User: A methionine caps the helix on one face of my target, a DUF1659 domain-containing protein from Bacillota, possibly just one domain of it.

Target: MPVNAVALNSKLKFQFDGGIDENGKIVTKTKTYSKVKPTATNDDVYAVATSMASMQMLPLVSVRKIEEVELTQE

Starting antibody Fv: VH: EVQLVESGGGVVQPGGSLRLSCAASGFTLLLSLMHWVRQAPGKGLEWVSVILPLTDEAYYADSVKGRFSISRDDSKNSLYLQMNSLRTEDTALYYCAKDNFIENPSTGYFYDYLDVWGQGTTVTVSS VL: QSVLTQPPSASGTPGQRVTISCSGSSSNIGYRIVNWYQQLPGTAPKLLIYSNNKRPSGVPDRFSGSKSGTSASLAISGLQSEDEADYYCAARLDGGSWVFGGGTKLTVL

Predicted complex (target, then binder):
Amino acid sequence: MPVNAVALNSKLKFQFDGGIDENGKIVTKTKTYSKVKPTATNDDVYAVATSMASMQMLPLVSVRKIEEVELTQE
Amino acid sequence: EVQLVESGGGVVQPGGSLRLSCAASGFTLLLSLMHWVRQAPGKGLEWVSVILPLTDEAYYADSVKGRFSISRDDSKNSLYLQMNSLRTEDTALYYCAKDNFIENPSTGYFYDYLDVWGQGTTVTVSS
Amino acid sequence: QSVLTQPPSASGTPGQRVTISCSGSSSNIGYRIVNWYQQLPGTAPKLLIYSNNKRPSGVPDRFSGSKSGTSASLAISGLQSEDEADYYCAARLDGGSWVFGGGTKLTVL
């Protein structure tokens, strides 16, 4: 029985530089968007990542795309 | 040419509903931050809602939360505002507007602004 | 009530310089880029100044913007009759929303 792979909605995980807190510790802020359409290309995702990040008004450290695939057998 | 054209405004009684439409041309609406902004007669501009690119995630002004819903139809390159439980204070000219941004190549910072506005569609809520 | 405060009106005669203030707080103007929009009677708003002090193509250089601390200012030199309009300052808040000032009606006498 062949196994099929079905792409589910992707997640974007942004990390931002939150500066240093009052105790001198590095602060990292994370923002996750979990309903990125599965048909969005990596080019599309990267092209809009900076506009989505600008909404946080902090320096962007990293962008990760997390893909989920459901395996099924017929 | 980038254009936005609003429609669907009208006269409605308090408690009623309307659905506004905004047809976009010259750009792909799915890839842009899109906003609704309103202006009551003789008053200033008030931001209403935004929908994020590539997702259905949206944010609303406190005055409309729970009553208004922003959405888009990618196949028609169109933005919508569903307005329910309308109140007299919702009477306004409603604009859709395209957010844009540009990277400053010297600093890497972004400048963002509402660069394209439609002409607006009027909503009147009265008995 | 607007988080950004503008005078409700301003006036000048042709050729004069007029300034329009926009007062906010550390949580908006202090951390944020300020834009200015011009709204001519019966028309949609138009971007006039972005990134505190930059002019888009097609905006005459007699329009200028500045920002200091929690205040921003729009200056119009060489005032012309076509400058009679409403002017709004704006700032982006966290989460993608915009806040507008209450607007200033500029009259050219």

Model: The structures and binding effects here are a model's informed guesses, and none is a measurement. Numbering runs sequentially along each chain. Antibody residues follow a heavy-chain or light-chain label; the rest are the target's. Each mutant is built on and compared with the working design, the best so far.

User: Does heavy-chain Phe110→Tyr + Asp112→Ala + light-chain Arg92→Leu weaken or strengthen binding?

Model: It weakens predicted binding. These substitutions add a hydroxyl and remove two charges in the CDR3 loops, but neither the start nor the mutant docks convincingly, so contacts cannot say why.

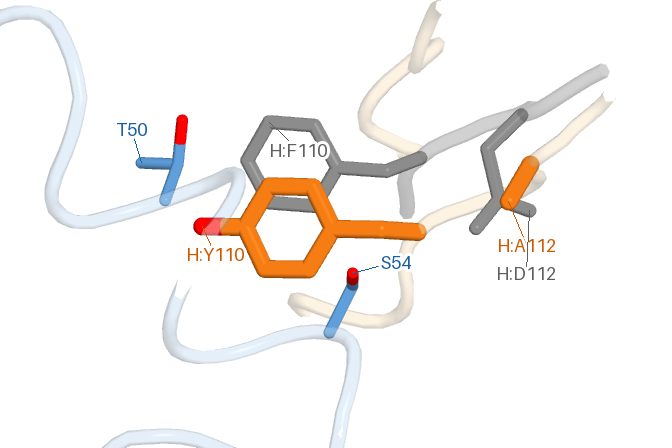
Heavy-chain Phe110→Tyr + Asp112→Ala by Thr50 and Ser54, with old side chains gray, new ones orange and target residues blue. These views use one predicted model apiece and draw its polar contacts as dashes; a bond that most other predictions lack is treated as absent in the text.

User: Heavy-chain Pro53→Thr + Asp112→Thr + light-chain Tyr31→Leu: good idea or bad?

Model: Bad, as modelled affinity drops. Changing CDR-H2, CDR-H3 and CDR-L1 together still gives no reliable pose to interpret. The start remains the working design.

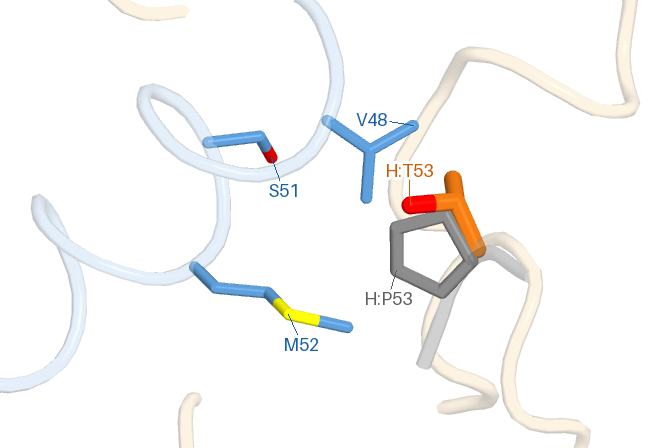
Heavy-chain Pro53→Thr with Val48, Ser51 and Met52.

User: Does heavy-chain Phe110→Tyr + Asp112→Ala + light-chain Ile33→Ala make it bind better?

Model: Yes, predicted binding goes up, and this becomes the working design. A pose emerges, with heavy-chain Tyr110 against Thr50 and Ser54 on the helix; neither alanine makes a lasting contact. The first mutant has the same heavy-chain pair, so the accompanying light-chain substitution evidently matters.

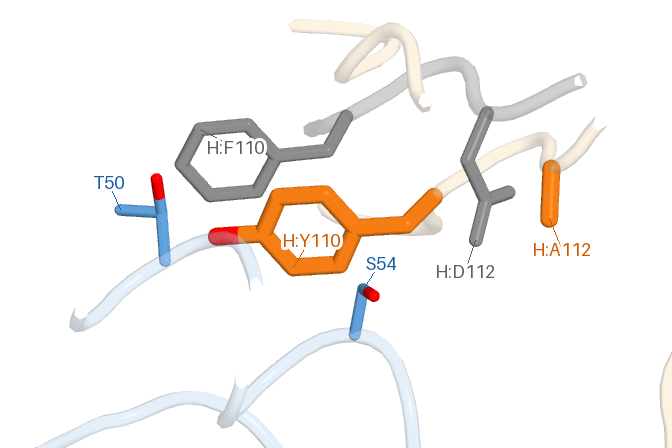
Heavy-chain Phe110→Tyr + Asp112→Ala beside Thr50 and Ser54.

User: Does heavy-chain Asp56→Tyr + Phe101→Leu + light-chain Asp94→Thr make a better binder?

Model: No, a far worse one in the prediction, with no dependable pose. It gives up the salt bridge from heavy-chain Asp56 to Lys37, and the heavy-chain Phe101 ring lying on Thr50, Ser51 and Ser54. Either could matter more than light-chain Asp94, which only grazes the target.

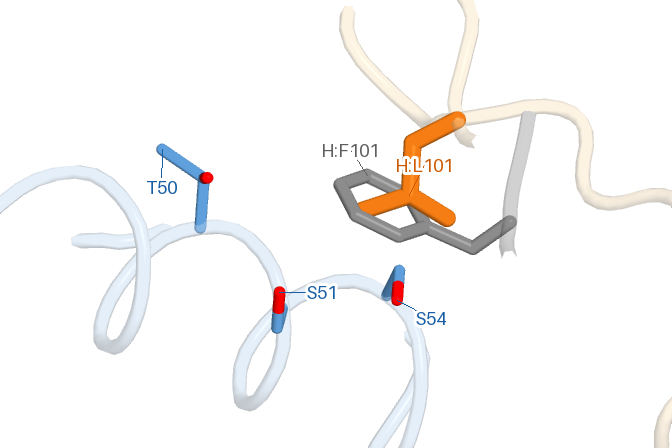
Heavy-chain Phe101→Leu with Thr50, Ser51 and Ser54.

User: Gain, loss or no change from heavy-chain Leu31→Ser + Tyr110→Pro + light-chain Asp94→Ser + Gly95→Phe?

Model: A large predicted loss, and the pose dissolves. Heavy-chain Leu31 covers Asp44 and Val48 in the working design, and heavy-chain Tyr110 covers Thr50 and Ser54. Serine and proline offer less surface, and proline may also distort CDR-H3.

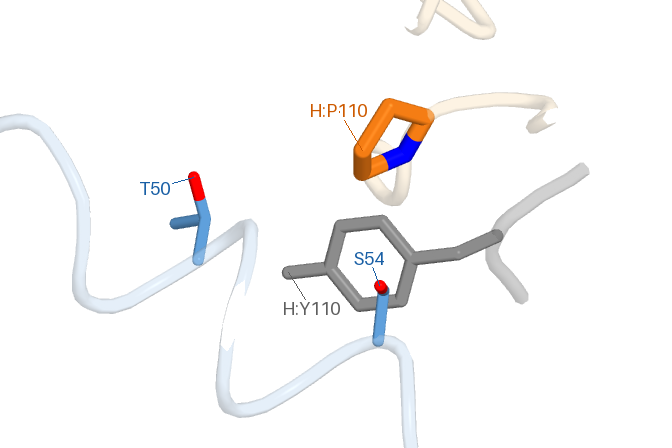
Heavy-chain Tyr110→Pro overlaid on the earlier pose, near Thr50 and Ser54.

User: Is binding weaker or stronger with heavy-chain Phe101→His + Tyr109→Met + light-chain Arg32→Lys + Asp94→Glu?

Model: Stronger, the model predicts, so all four carry forward. Heavy-chain His101 keeps the ring packing and adds a hydrogen bond to Thr50, suiting this hydroxyl-rich surface. Flexible heavy-chain Met109 extends the contact from Met57 to Leu58 and Pro59, and light-chain Glu94 reaches Lys29 for a salt bridge. These apparently outweigh a hydrogen bond lost between light-chain position 32 and Met55's backbone.

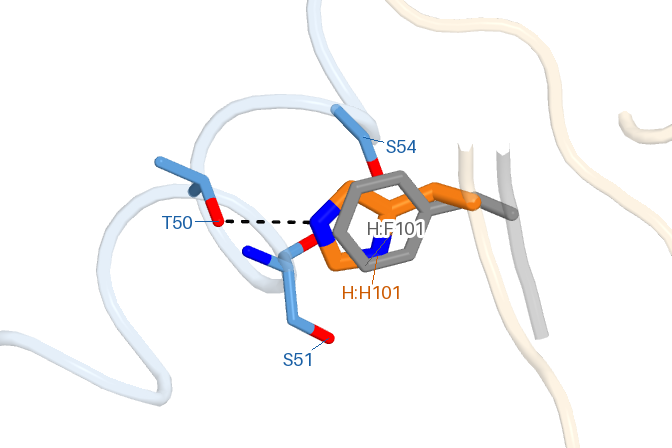
Heavy-chain Phe101→His against Thr50, Ser51 and Ser54.

User: Is heavy-chain Leu54→Val + Thr55→Val + Asp56→Gln + Tyr110→Asn a good idea?

Model: No, expected affinity falls sharply. Heavy-chain Leu54 in CDR-H2 nestles among Ala40, Asp44, Val45 and Val48, its backbone hydrogen-bonded to Lys37's; the shorter valine keeps only Asp44 and Val48. The hydrogen bond to Ser34, the Lys37 salt bridge and the packing of heavy-chain position 110 on Thr50 also go.

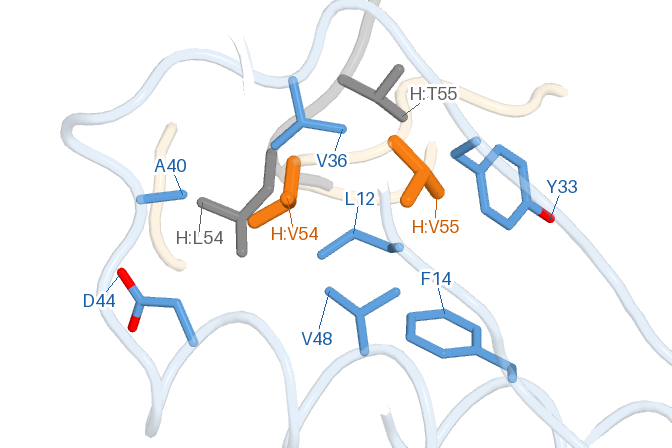
Heavy-chain Leu54→Val + Thr55→Val among Tyr33, Val36, Ala40, Asp44 and Val48.

User: Does binding improve with heavy-chain Leu54→Met + Glu57→Pro + Tyr110→Gly + light-chain Gly96→Leu?

Model: No, it is predicted to bind much worse, without a trustworthy pose. The heavy-chain Tyr110 ring is gone, heavy-chain Leu54's patch gets a floppier occupant, and heavy-chain Glu57 can no longer hydrogen-bond to Ser34's backbone. The blame cannot be divided.

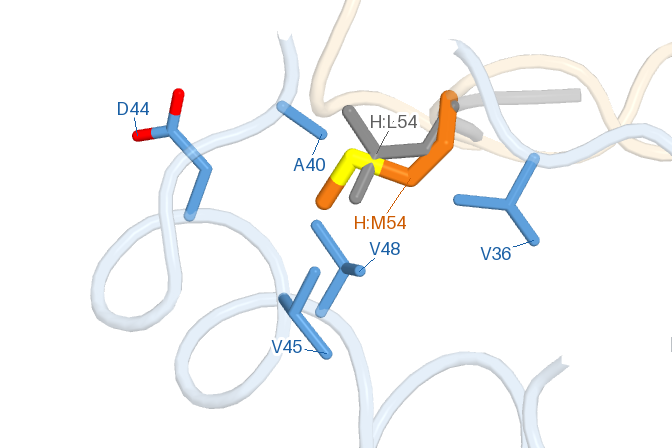
Heavy-chain Leu54→Met superimposed on the earlier pose, with Val36, Ala40, Val45 and Val48.

User: Is it a better binder with heavy-chain Asp99→Gly + Gly108→Arg + light-chain Arg92→Leu + Gly96→Trp?

Model: Yes, by prediction, and it becomes the working design. Two glycines with little or no contact give way to long side chains: heavy-chain Arg108 pairs with Asp17, and light-chain Trp96 spreads over Met52, Met55 and Gln56. Light-chain Leu92 trades hydrogen bonds to Ser54 for packing on Met55 and Met57. Covering these greasy methionines plausibly helps. Heavy-chain position 99 stays out of contact.

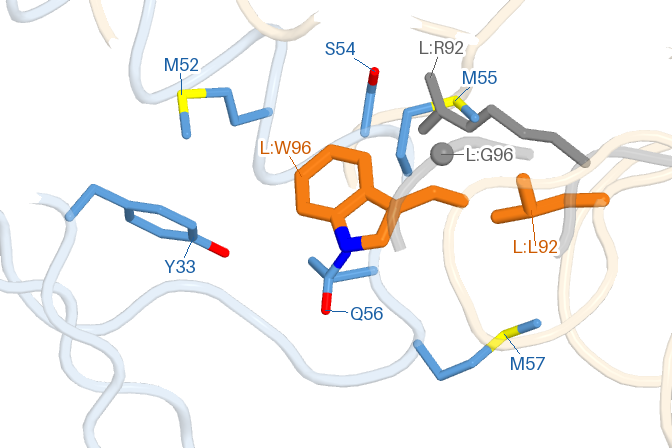
Light-chain Arg92→Leu + Gly96→Trp around Met52, Ser54, Met55, Gln56 and Met57.

User: Gain or loss from heavy-chain Ser32→Asn + Ile102→Val + Tyr111→Asp?

Model: A predicted gain, so these are kept. Their own contacts don't explain it: only heavy-chain position 111 even brushes the target, at Ser54, before and after. The loops may settle differently, since heavy-chain Thr55 now hydrogen-bonds to Ser34's backbone, heavy-chain Arg108 meets Pro59 and heavy-chain Met109 meets Met57, though some packing elsewhere is lost.

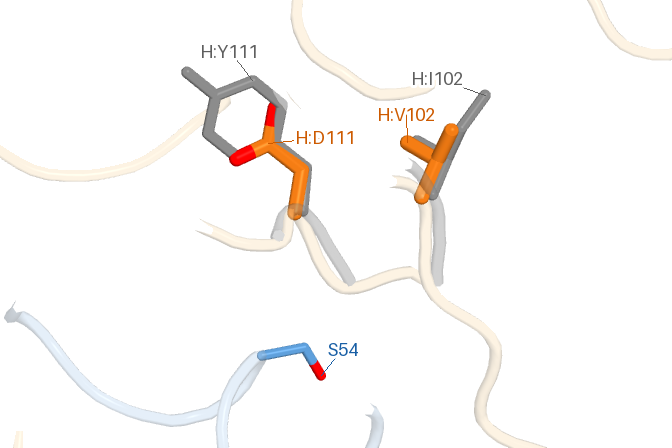
Heavy-chain Tyr111→Asp + Ile102→Val, shown with Ser54.

User: Does heavy-chain Pro53→Asn + Leu54→Val + Asp56→Tyr + Arg108→Tyr strengthen or weaken binding?

Model: It weakens it greatly in the model. Heavy-chain Asn53 loses the proline's contact with Met52, and heavy-chain Val54 again falls short of Ala40 and Val45 and lacks the Lys37 backbone bond. Uncharged heavy-chain Tyr108 cannot pair with Asp17. Heavy-chain Asp56 only skims Lys37 by now, so probably matters less.

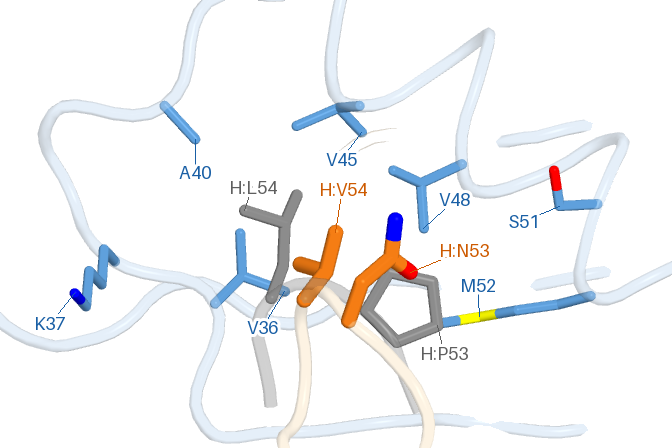
Heavy-chain Leu54→Val + Pro53→Asn with Lys37, Ala40, Val45, Val48 and Met52.

User: Good or bad idea: heavy-chain Pro53→Leu + Tyr110→Arg + light-chain Leu92→Ile + Ser97→Ala?

Model: Bad; computed affinity drops steeply. Heavy-chain Arg110 and both light-chain replacements keep their predecessors' contacts. Heavy-chain Leu53, however, loses Met52, and its neighbour's backbone bond to Lys37 disappears, suggesting that the rigid proline shapes CDR-H2.

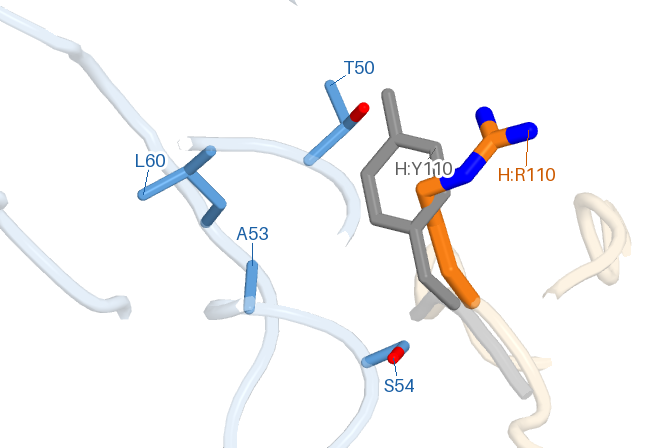
Heavy-chain Tyr110→Arg near Thr50, Ala53, Ser54 and Leu60.

User: Will heavy-chain Thr55→Tyr + His101→Tyr + Tyr110→Trp + light-chain Trp96→Phe bind the target better?

Model: No, predicted binding is far worse. Heavy-chain Tyr55 gains packing on Leu12, Tyr33 and Val36 but drops the Ser34 hydrogen bond. Heavy-chain Tyr101 lacks histidine's hydrogen bonds to Thr50 and Ser51, heavy-chain Trp110 adds no new partner, and light-chain Phe96 misses Tyr33. Extra bulk seems a poor substitute for well-placed polar groups.

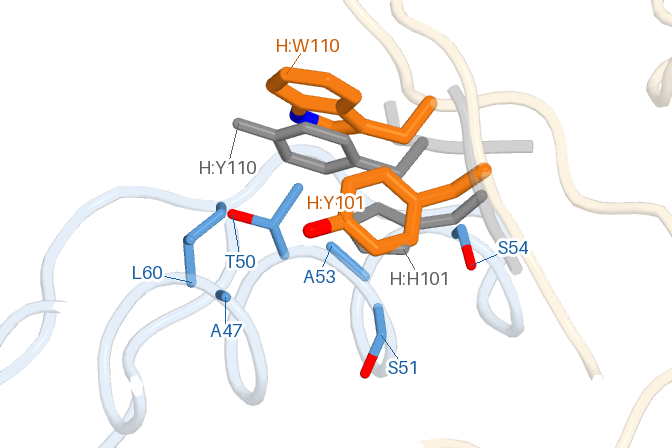
Heavy-chain His101→Tyr + Tyr110→Trp along Thr50, Ser51 and Ser54.

User: Does heavy-chain Arg108→Gly + light-chain Leu92→Ser + Trp96→Gly improve this binder?

Model: No, it models as a much worse one. The Asp17 salt bridge vanishes, along with light-chain packing on Tyr33, Met52, Met55 and Gln56. Other heavy-chain residues pick up Met55, apparently without compensating. This supports the three larger side chains as a group.

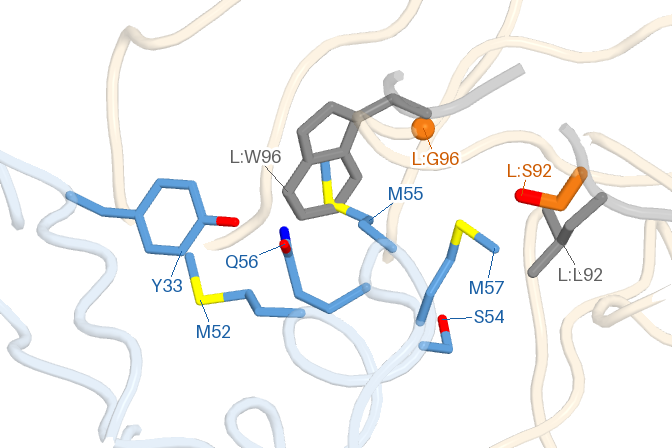
Light-chain Trp96→Gly + Leu92→Ser with Tyr33, Met52, Met55 and Gln56.

User: Gain, loss or neither from heavy-chain Leu54→Phe + Tyr59→His + Tyr110→Arg?

Model: A heavy loss is predicted. Heavy-chain Phe54 keeps leucine's packing and adds Asp44, but the Lys37 backbone bond goes, as do hydrogen bonds to Ser34 and Thr50 elsewhere. The ring may push CDR-H2 out of place. Heavy-chain Arg110 also puts a charge on an uncharged surface, while heavy-chain position 59 has little contact to lose.

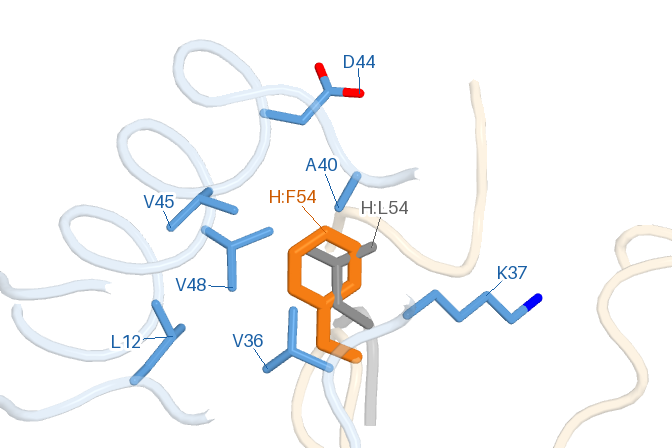
Heavy-chain Leu54→Phe among Val36, Lys37, Ala40, Asp44, Val45 and Val48.

User: Does heavy-chain His101→Gln + Met109→Tyr + Ala112→Asn weaken or strengthen binding?

Model: It weakens predicted binding substantially. Heavy-chain Gln101 still hydrogen-bonds to Thr50 but loses Ser54 and the bond to Ser51's backbone, and heavy-chain Tyr109 misses Met57. Heavy-chain Asn112 gains a hydrogen bond to Ser54 and touches Met55, but may crowd a spot where alanine fits.

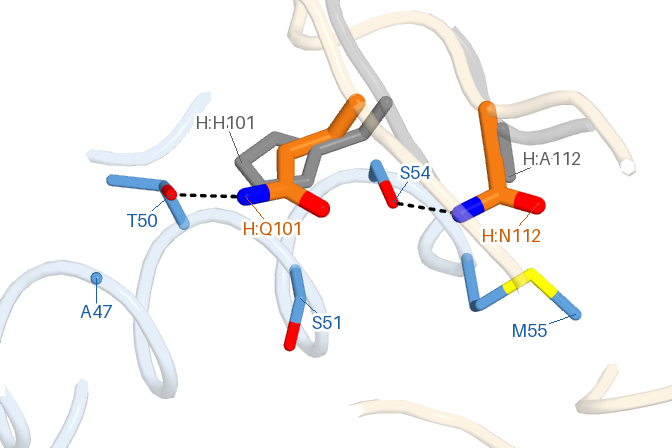
Heavy-chain His101→Gln + Ala112→Asn with Thr50, Ser51, Ser54 and Met55.

User: How good an idea is heavy-chain Pro53→Glu + Met109→Phe + Ala112→Gln + light-chain Trp96→Tyr?

Model: A bad one, with modelled affinity far lower. New hydrogen bonds form to Ser51, Ser54 and Tyr33, but heavy-chain Glu53 loses Val48, heavy-chain Phe109 loses Pro59, and light-chain Tyr96 packs only against Met55. The polar gains probably cannot repay the lost nonpolar cover.

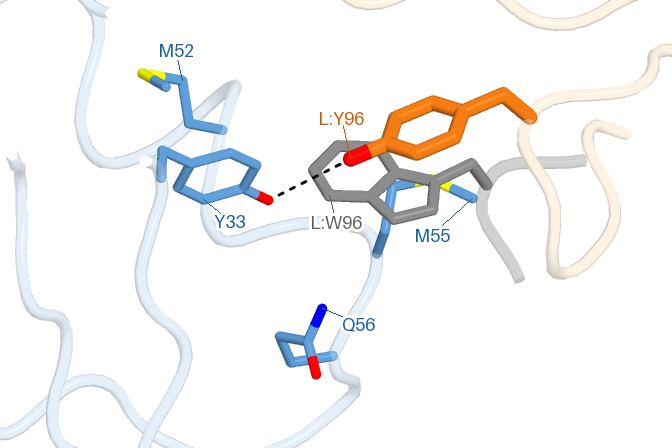
Light-chain Trp96→Tyr with Tyr33, Met52, Met55 and Gln56.

User: Which design comes out best overall?

Model: The tenth mutant, which accumulates the substitutions of the third, sixth and ninth. It is predicted to bind far better than the start, with a confidently modelled interface.

Its sequence: VH: EVQLVESGGGVVQPGGSLRLSCAASGFTLLLNLMHWVRQAPGKGLEWVSVILPLTDEAYYADSVKGRFSISRDDSKNSLYLQMNSLRTEDTALYYCAKGNHVENPSTRMYDAYLDVWGQGTTVTVSS VL: QSVLTQPPSASGTPGQRVTISCSGSSSNIGYKAVNWYQQLPGTAPKLLIYSNNKRPSGVPDRFSGSKSGTSASLAISGLQSEDEADYYCAALLEGWSWVFGGGTKLTVL

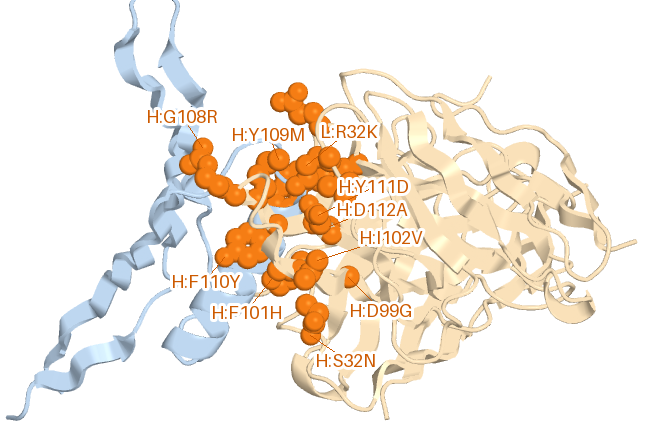
The final complex, target pale blue and antibody pale orange, with side chains that differ from the start as orange spheres.

User: So what does this target want from a binder?

Model: The predictions favor nonpolar cover on both sides of its helix, with a few well-placed polar contacts. Substitutions always come in groups here, so each preference is an inference.

Around Val36, Val45 and Val48, they favor heavy-chain Leu31, rigid Pro53 and medium-sized Leu54, with Thr55 hydrogen-bonding to Ser34. Along Thr50, Ser51 and Ser54, they favor polar rings at heavy-chain His101 and Tyr110, plus a small Ala112. Met52 and Met55 suit the broad light-chain Trp96, helped on Met55 by light-chain Leu92. The Met57 to Pro59 loop suits flexible heavy-chain Met109, and Asp17 suits a positive charge at heavy-chain position 108.

They disfavor reshaping CDR-H2 so that its backbone bond to Lys37 breaks, shrinking the side chains over the methionines, and exchanging close packing for extra hydrogen bonds.